A histidine on a helix lies at the heart of this binding site, with a strand running nearby. The target is a Sphingobacterium protein containing a peptidase S24/S26A/S26B/S26C domain, and the binder is a nanobody. Nothing here was made or assayed, so all structures and binding effects are computed predictions.

The target sequence is: MSHILPITIKNSVFFEHVLEYINAGKEVVFTVRGSSMSPFLKEKDLITVKPLKGITLKIGHIVLAYFENGYILHRIVRLDKQHVFLAGDANLVQIEKVERQSVIGFLCEATRNKKNVPLYTSRVMCFAQFWYYVRPVRRVWAKLFKRKINL

The starting nanobody is: QVQLVESGGGLVQAGGSLRLSCAVSGRTSSVYGMGWFRQAPGKEREFVAGINLSGGSTYVADSAKGRFTISRDNAKNSVYLQMDSLKPEDTALYYCAALVVRESPSGSSVTIDIYWGQGTQVTVSS

Predicted structure:
Amino acid sequence: MSHILPITIKNSVFFEHVLEYINAGKEVVFTVRGSSMSPFLKEKDLITVKPLKGITLKIGHIVLAYFENGYILHRIVRLDKQHVFLAGDANLVQIEKVERQSVIGFLCEATRNKKNVPLYTSRVMCFAQFWYYVRPVRRVWAKLFKRKINL
Amino acid sequence: QVQLVESGGGLVQAGGSLRLSCAVSGRTSSVYGMGWFRQAPGKEREFVAGINLSGGSTYVADSAKGRFTISRDNAKNSVYLQMDSLKPEDTALYYCAALVVRESPSGSSVTIDIYWGQGTQVTVSS
């Protein structure tokens, strides 16, 4: 089910261990659960998150961050000197504002069926940016289908 | 590599109590945490309670706080969920979960996996 990402597992044992290993300078490998980063990451993708040492954060990066007593793995959509603004690629409204120090790790690698999933190629970054900017259209579409289903 | 066996579920009247047990076997030295999740029909699996086996810290979801207690018995490699003041909304299939951590040979990375039991049904009647 939910692989320990924030909605269902706040202050969980999983996040205590992830934080400990990241702070010790280790890369952490775990499986994506849930669909908040669809279509770019999918259920059961194997991902590697590394410490921020040597990383300059920028728009389009996917990061592990602390938010509301849990951890989220979402894409940077805006940032300034003090804050990082995050959105899951499947989220239609939610934007999470976190302090820069709440960002604890950088998603550096993903595999699906033992094959590399490109994360930061120009093509992927452009599509991710497009996907984010058309959220108003996606919201309208989702509402229309929701009404249809409820009939 | 790690096997989880839940027990203790059943039918109980509202206000009653149950104690769930989860026995862990296999490569138990890789188990760094344990917890309980539940899933009612048509709903997503949700966290109920967890325990960090390294330091003994416990966590209980807001919906169960004050009513459920998680504990461990290292001698039996077992974790327990004591459920008191049960309500009909607690009716669900309860899953034990184990957090398994494996370090790479070089020590530069760790892999974290979750292993699940098959679940034990808890039904609370009014």

Numbering runs sequentially along each chain and follows no antibody scheme. At the outset, the nanobody's CDR1, CDR2 and part of CDR3 meet the target helix bearing V13, F14, E16, H17 and Y21. CDR3 also pairs backbone to backbone with the target strand at E27 and V29. Every edit is in the nanobody, and each design is compared with the working design, the best so far.

What does S57R+S108R do to the starting nanobody? Predicted binding is greatly improved, and this becomes the working design. In CDR2, S57 only grazes the target's E16, whereas the longer, positive arginine forms a salt bridge with it. In CDR3, position 108 keeps its backbone hydrogen bond to the target's E27. The bridge is a plausible source of the gain, but neither edit is tried alone.

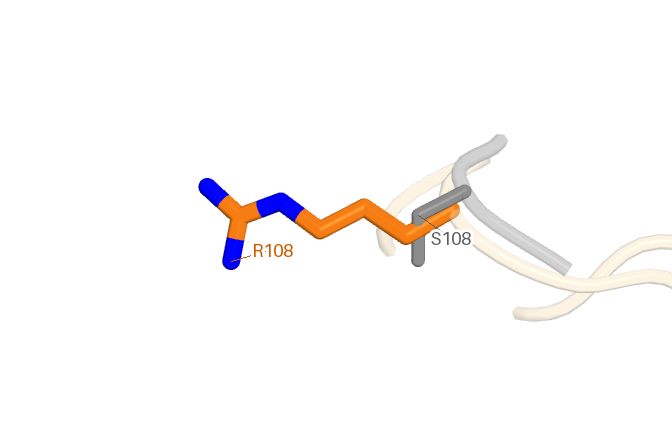
S108R is shown with the old side chain gray and the new one orange; target residues, blue in these close-ups, are too distant to appear here. The close-ups each come from a single predicted structure, whose polar contacts are dashed; the text goes by what most predictions agree on, which may be fewer bonds.

How does Y32K fare in CDR1? The design is predicted to bind better, and the edit is kept. Like tyrosine, lysine rests against the target's H17 and hydrogen-bonds to it through the backbone. An aromatic ring seems unnecessary here, though the unchanged contacts do not explain the gain.

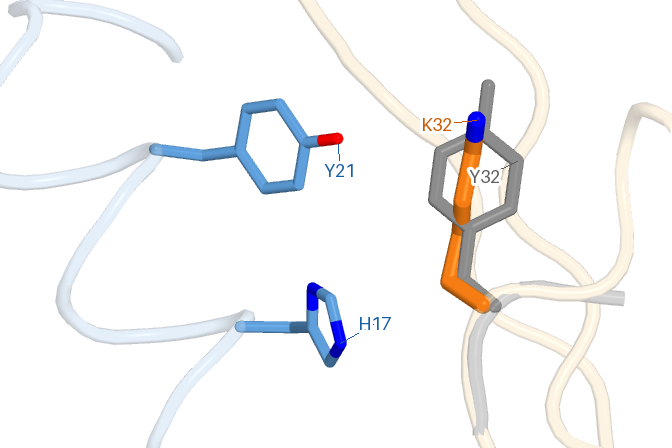
Y32K is shown with target residues H17 and Y21.

What comes of R108N+V110L in CDR3? Predicted binding is sharply reduced, and both edits are dropped. In the working design both positions pair with the target strand, and V110 also touches the target's Y21. The edited nanobody cannot be placed with confidence, so its contacts offer no explanation.

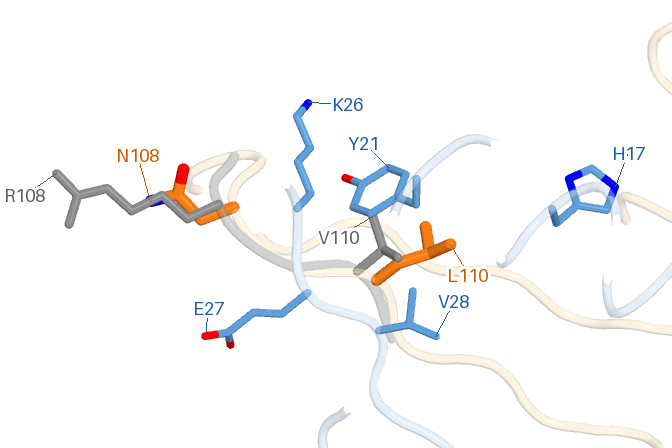
V110L and R108N are shown with target residues H17, Y21, K26, E27 and V28.

And K32Q+R57Y? This design is predicted to bind much worse and is set aside. Q32 trades the backbone bond for other hydrogen bonds to the target's H17 and Y21. Y57 has no lasting contact where arginine bridged to the target's E16, and the nanobody's N52 loses its bond to H17. Removing two positive charges near an acidic residue may contribute.

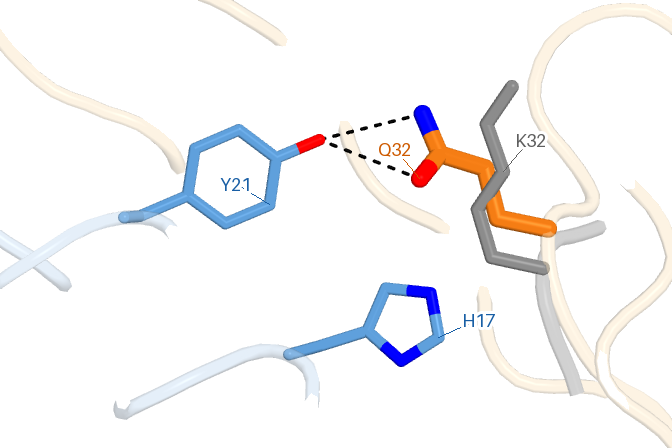
K32Q is shown with target residues H17 and Y21.

Where does Y59R+R108G lead? Predicted binding is strongly reduced, so the working design stands. In CDR2, Y59 lies across the target's S12, V13 and E16 and hydrogen-bonds to E16; arginine offers only a salt bridge to E16. G108 preserves the strand pairing, but the nanobody shifts and its N52 loses both hydrogen bonds to the helix. The ring's broad contact may be hard to replace.

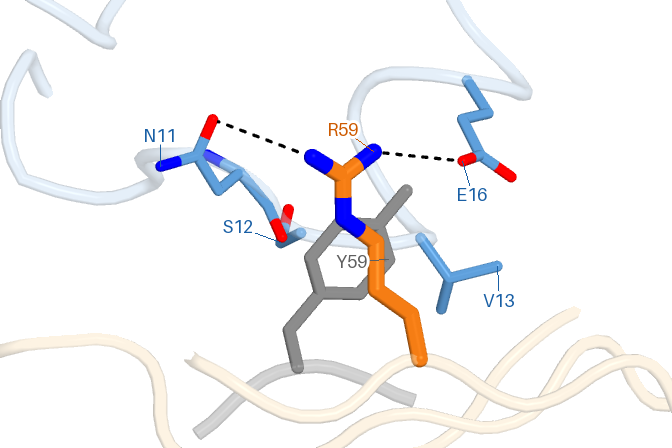
Y59R is shown with target residues N11, S12, V13 and E16.

What happens with G33T+S109H+T111Y? The nanobody is predicted to bind far worse, and none is kept. In CDR1, G33 only skims the target's V13, while threonine reaches its F14 and H17. In CDR3, H109 adds a hydrogen bond to the target's E27 and contact with V29, and Y111 stays on V29. Yet the nanobody moves, and its K32 and N52 lose their bonds to H17, suggesting that the added bulk displaces it.

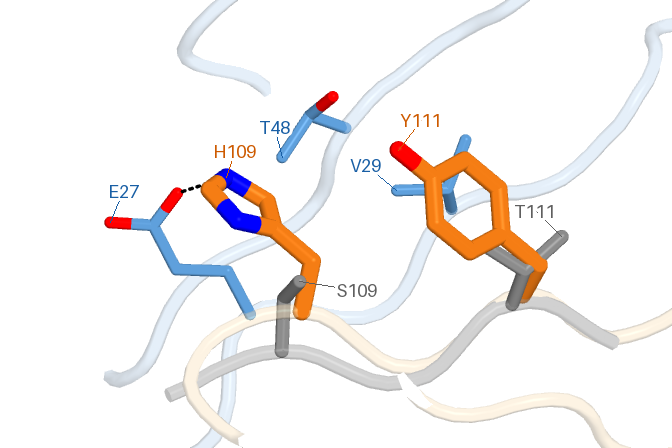
S109H and T111Y are shown with target residues E27, V29 and T48.

What about S29D+M34A+I114D? Predicted binding is improved, and all three join the working design. CDR1 positions 29 and 34 make no stable contact before or after. In CDR3, I114 likewise has no partner, but aspartate forms a salt bridge with R33 in a target loop. That pairing is the likeliest explanation, although indirect effects of the other edits remain possible.

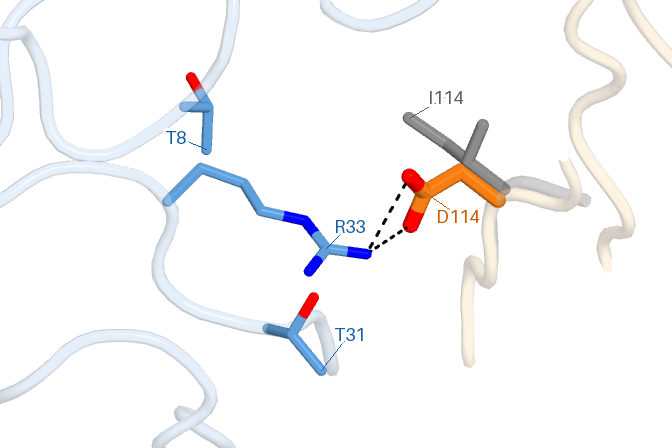
I114D is shown with target residues T8, T31 and R33.

How does CDR3 respond to G107L+R108H+V110E? Predicted binding is heavily reduced, and the edits are discarded. L107 loses glycine's backbone bond to the target's K26, while H108 keeps the strand pairing. E110 retains valine's contacts and adds a salt bridge to K26. Glycine may permit a turn that leucine resists, and a charge may sit poorly against the target's Y21.

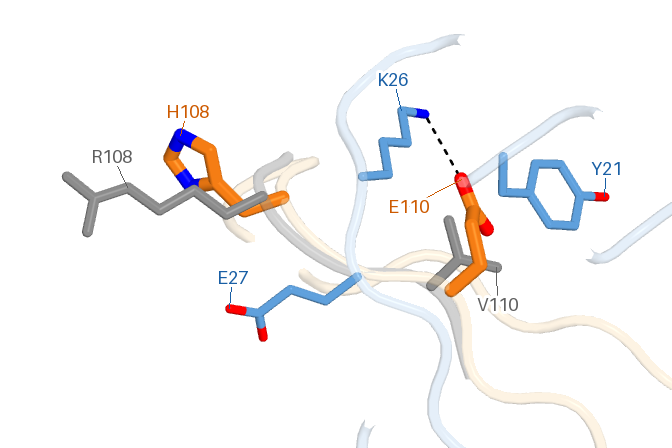
V110E and R108H are shown with target residues Y21, K26 and E27.

What follows from K32S+N52R+L99R? This combination is predicted to bind much worse and is not kept. S32 still contacts the target's H17, but without the backbone bond. In CDR2, N52 bonds to both E16 and H17 of the target; arginine keeps H17 but exchanges E16 for a salt bridge to E20. In CDR3, R99 leaves the target's V13 and lies on F14 and H17, and the nanobody shifts. That greasy patch probably suits leucine better than a charge.

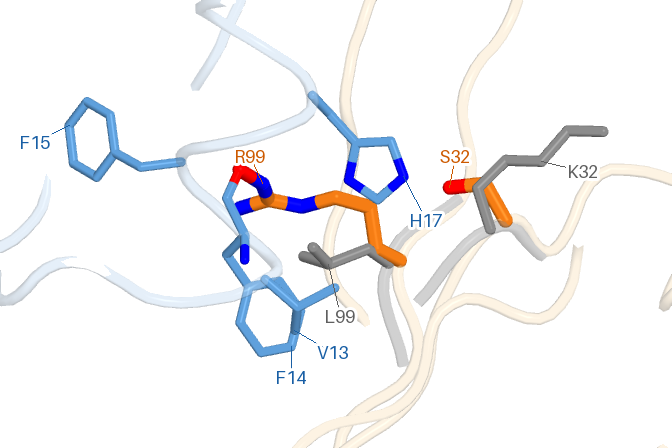
L99R and K32S are shown with target residues V13, F14, F15 and H17.

What does K32H+I51Y+N52H bring? Predicted binding is again greatly reduced, leaving the working design in place. H32 only brushes the target's H17, and in CDR2, Y51 loses isoleucine's faint contact with the target's V13. H52 holds H17 but not E16. Asparagine's small amide, which both donates and accepts hydrogen bonds, may fit better between the two.

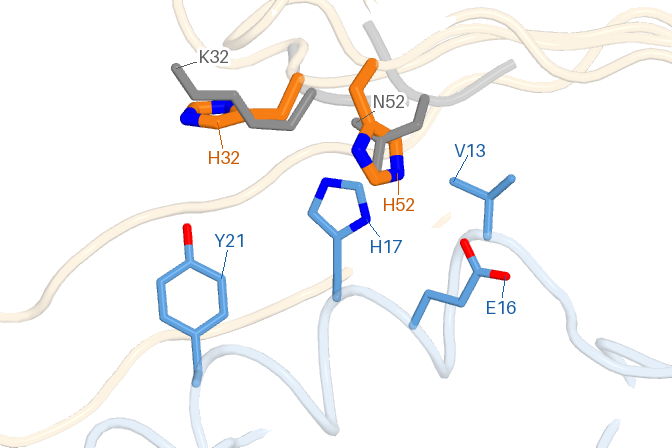
N52H and K32H are shown with target residues V13, E16, H17 and Y21.

And I51R+N52R+G107A? The design is predicted to bind worse and is dropped. Position 51 still scarcely meets the target's V13. R52 replaces asparagine's hydrogen bonds with salt bridges to the target's E16 and E20, but the nanobody's K32 loses its backbone bond to H17, and A107 loses the bond to the target's K26. The new bridges apparently do not make up for these losses.

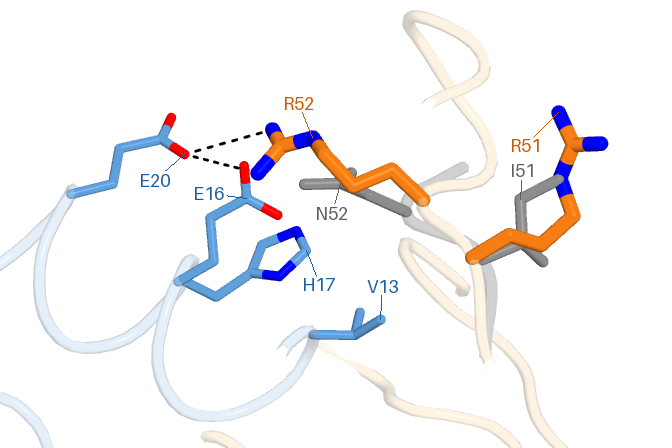
N52R and I51R are shown with target residues V13, E16, H17 and E20.

What is the effect of Y59E+V110Q? Predicted binding is reduced by a wide margin, so neither is retained. E59 hydrogen-bonds to the target's S12 and the backbone of V13, but gives up tyrosine's bond to E16, whose charge may repel it. Q110 keeps valine's contacts and also reaches the target's K26. The nanobody shifts, and its L99 and I112 lose hydrophobic contacts with the target's V13 and F14, respectively.

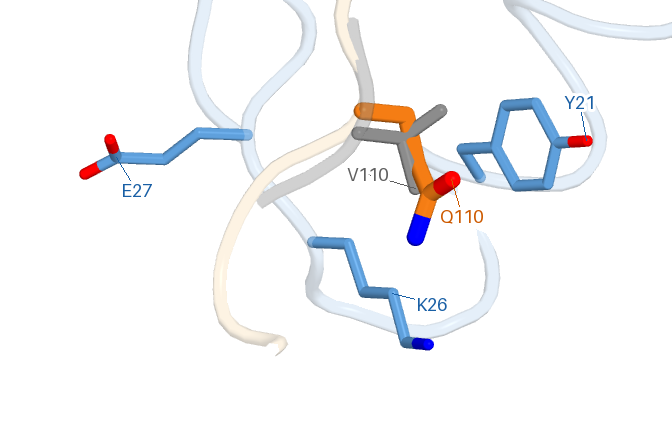
V110Q is shown with target residues Y21, K26 and E27.

How does E103F play out in CDR3? Predicted binding is essentially unchanged, and the working design keeps glutamate. The salt bridge to the target's K26 gives way to a ring lying against K26 and Y21. The two kinds of contact appear to be worth about the same.

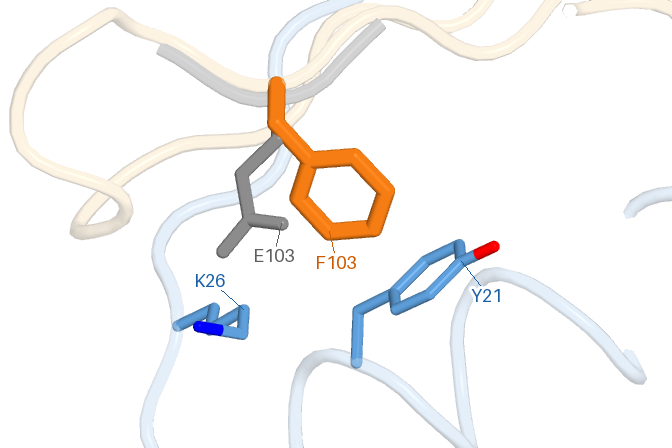
E103F is shown with target residues Y21 and K26.

What about E103A+G107A+V110L? This design is predicted to bind worse and is left behind. A103 loses the bridge to the target's K26 and offers nothing in its place, which may account for the decline. A107 keeps its backbone bond this time, and L110 preserves valine's contacts while also touching K26.

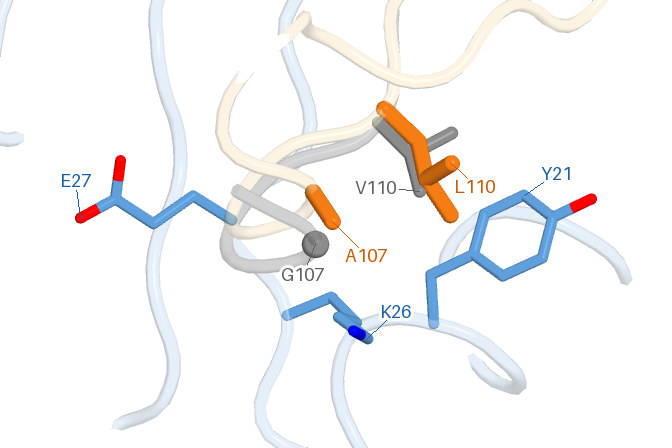
V110L and G107A are shown with target residues Y21, K26 and E27.

What happens on restoring starting residues with K32Y+R57S+D114I? Predicted binding is much reduced, and the working design stays. Position 32 meets the target's H17 as before, while I114 loses the bridge to the target's R33. R57 only grazes the target's E16 in the current working design, as does serine, so any benefit from arginine may be longer-range attraction.

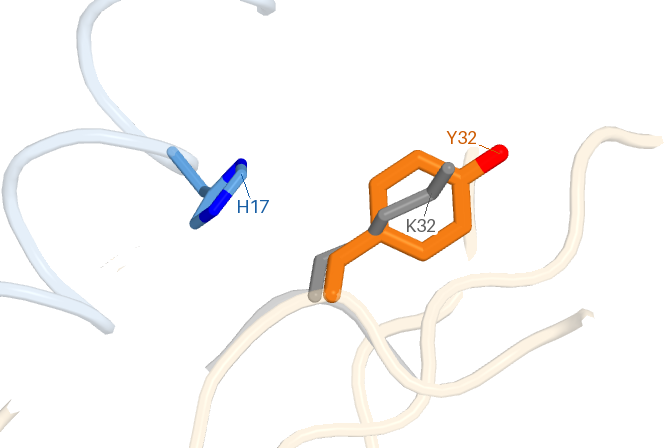
K32Y is shown with target residue H17.

Where does Y59D+D114N leave the nanobody? It is predicted to bind worse, and both edits are dropped. D59 hydrogen-bonds to the target's S12 but loses tyrosine's contacts with V13 and E16. N114, similar to aspartate in size but neutral, hardly reaches the target's R33. Either loss could matter, even though the nanobody's R57 regains its bridge to E16.

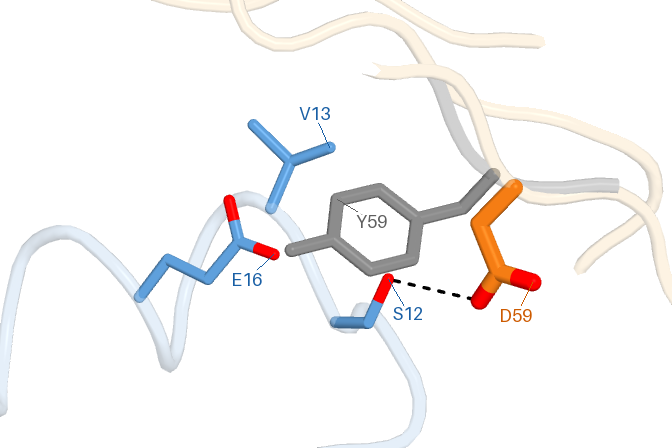
Y59D is shown with target residues S12, V13 and E16.

The best design overall carries S29D+Y32K+M34A+S57R+S108R+I114D. It is predicted to bind far better than the start, with a confidently modelled interface.

Its sequence is: QVQLVESGGGLVQAGGSLRLSCAVSGRTDSVKGAGWFRQAPGKEREFVAGINLSGGRTYVADSAKGRFTISRDNAKNSVYLQMDSLKPEDTALYYCAALVVRESPSGRSVTIDDYWGQGTQVTVSS

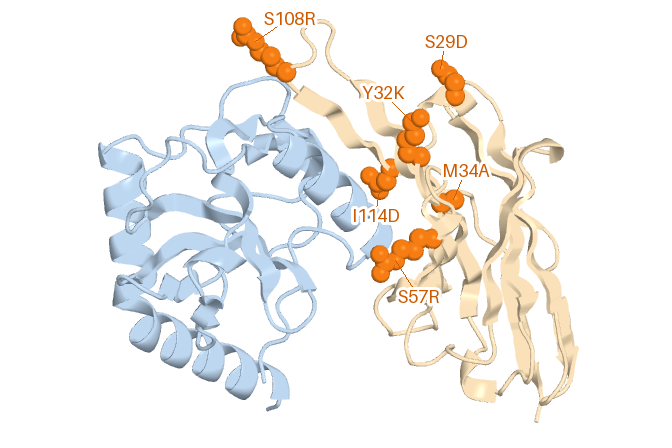
The final complex shows the target in pale blue and the nanobody in pale orange, with side chains that differ from the start as orange spheres.

Along the target helix, the predictions favor nanobody K32 against H17, a compact N52 bonding to E16 and H17, Y59 across S12 and V13, and R57 near E16. Hydrophobic L99 and I112 cover the target's F14. Along the target strand, they favor backbone pairing through nanobody positions 108, 110 and 112, with glycine at 107, arginine at 108 and valine at 110. An acid at 114 complements the target's R33, and either glutamate or phenylalanine at 103 suits its K26.

The predictions discourage charged replacements at nanobody positions 59 and 99, larger residues at 52 and 110, and added bulk at 33, 109 and 111, although these were all tried in combination. Extra contacts bring no predicted benefit in the designs that shift the nanobody or break its hydrogen bonds to the target's H17.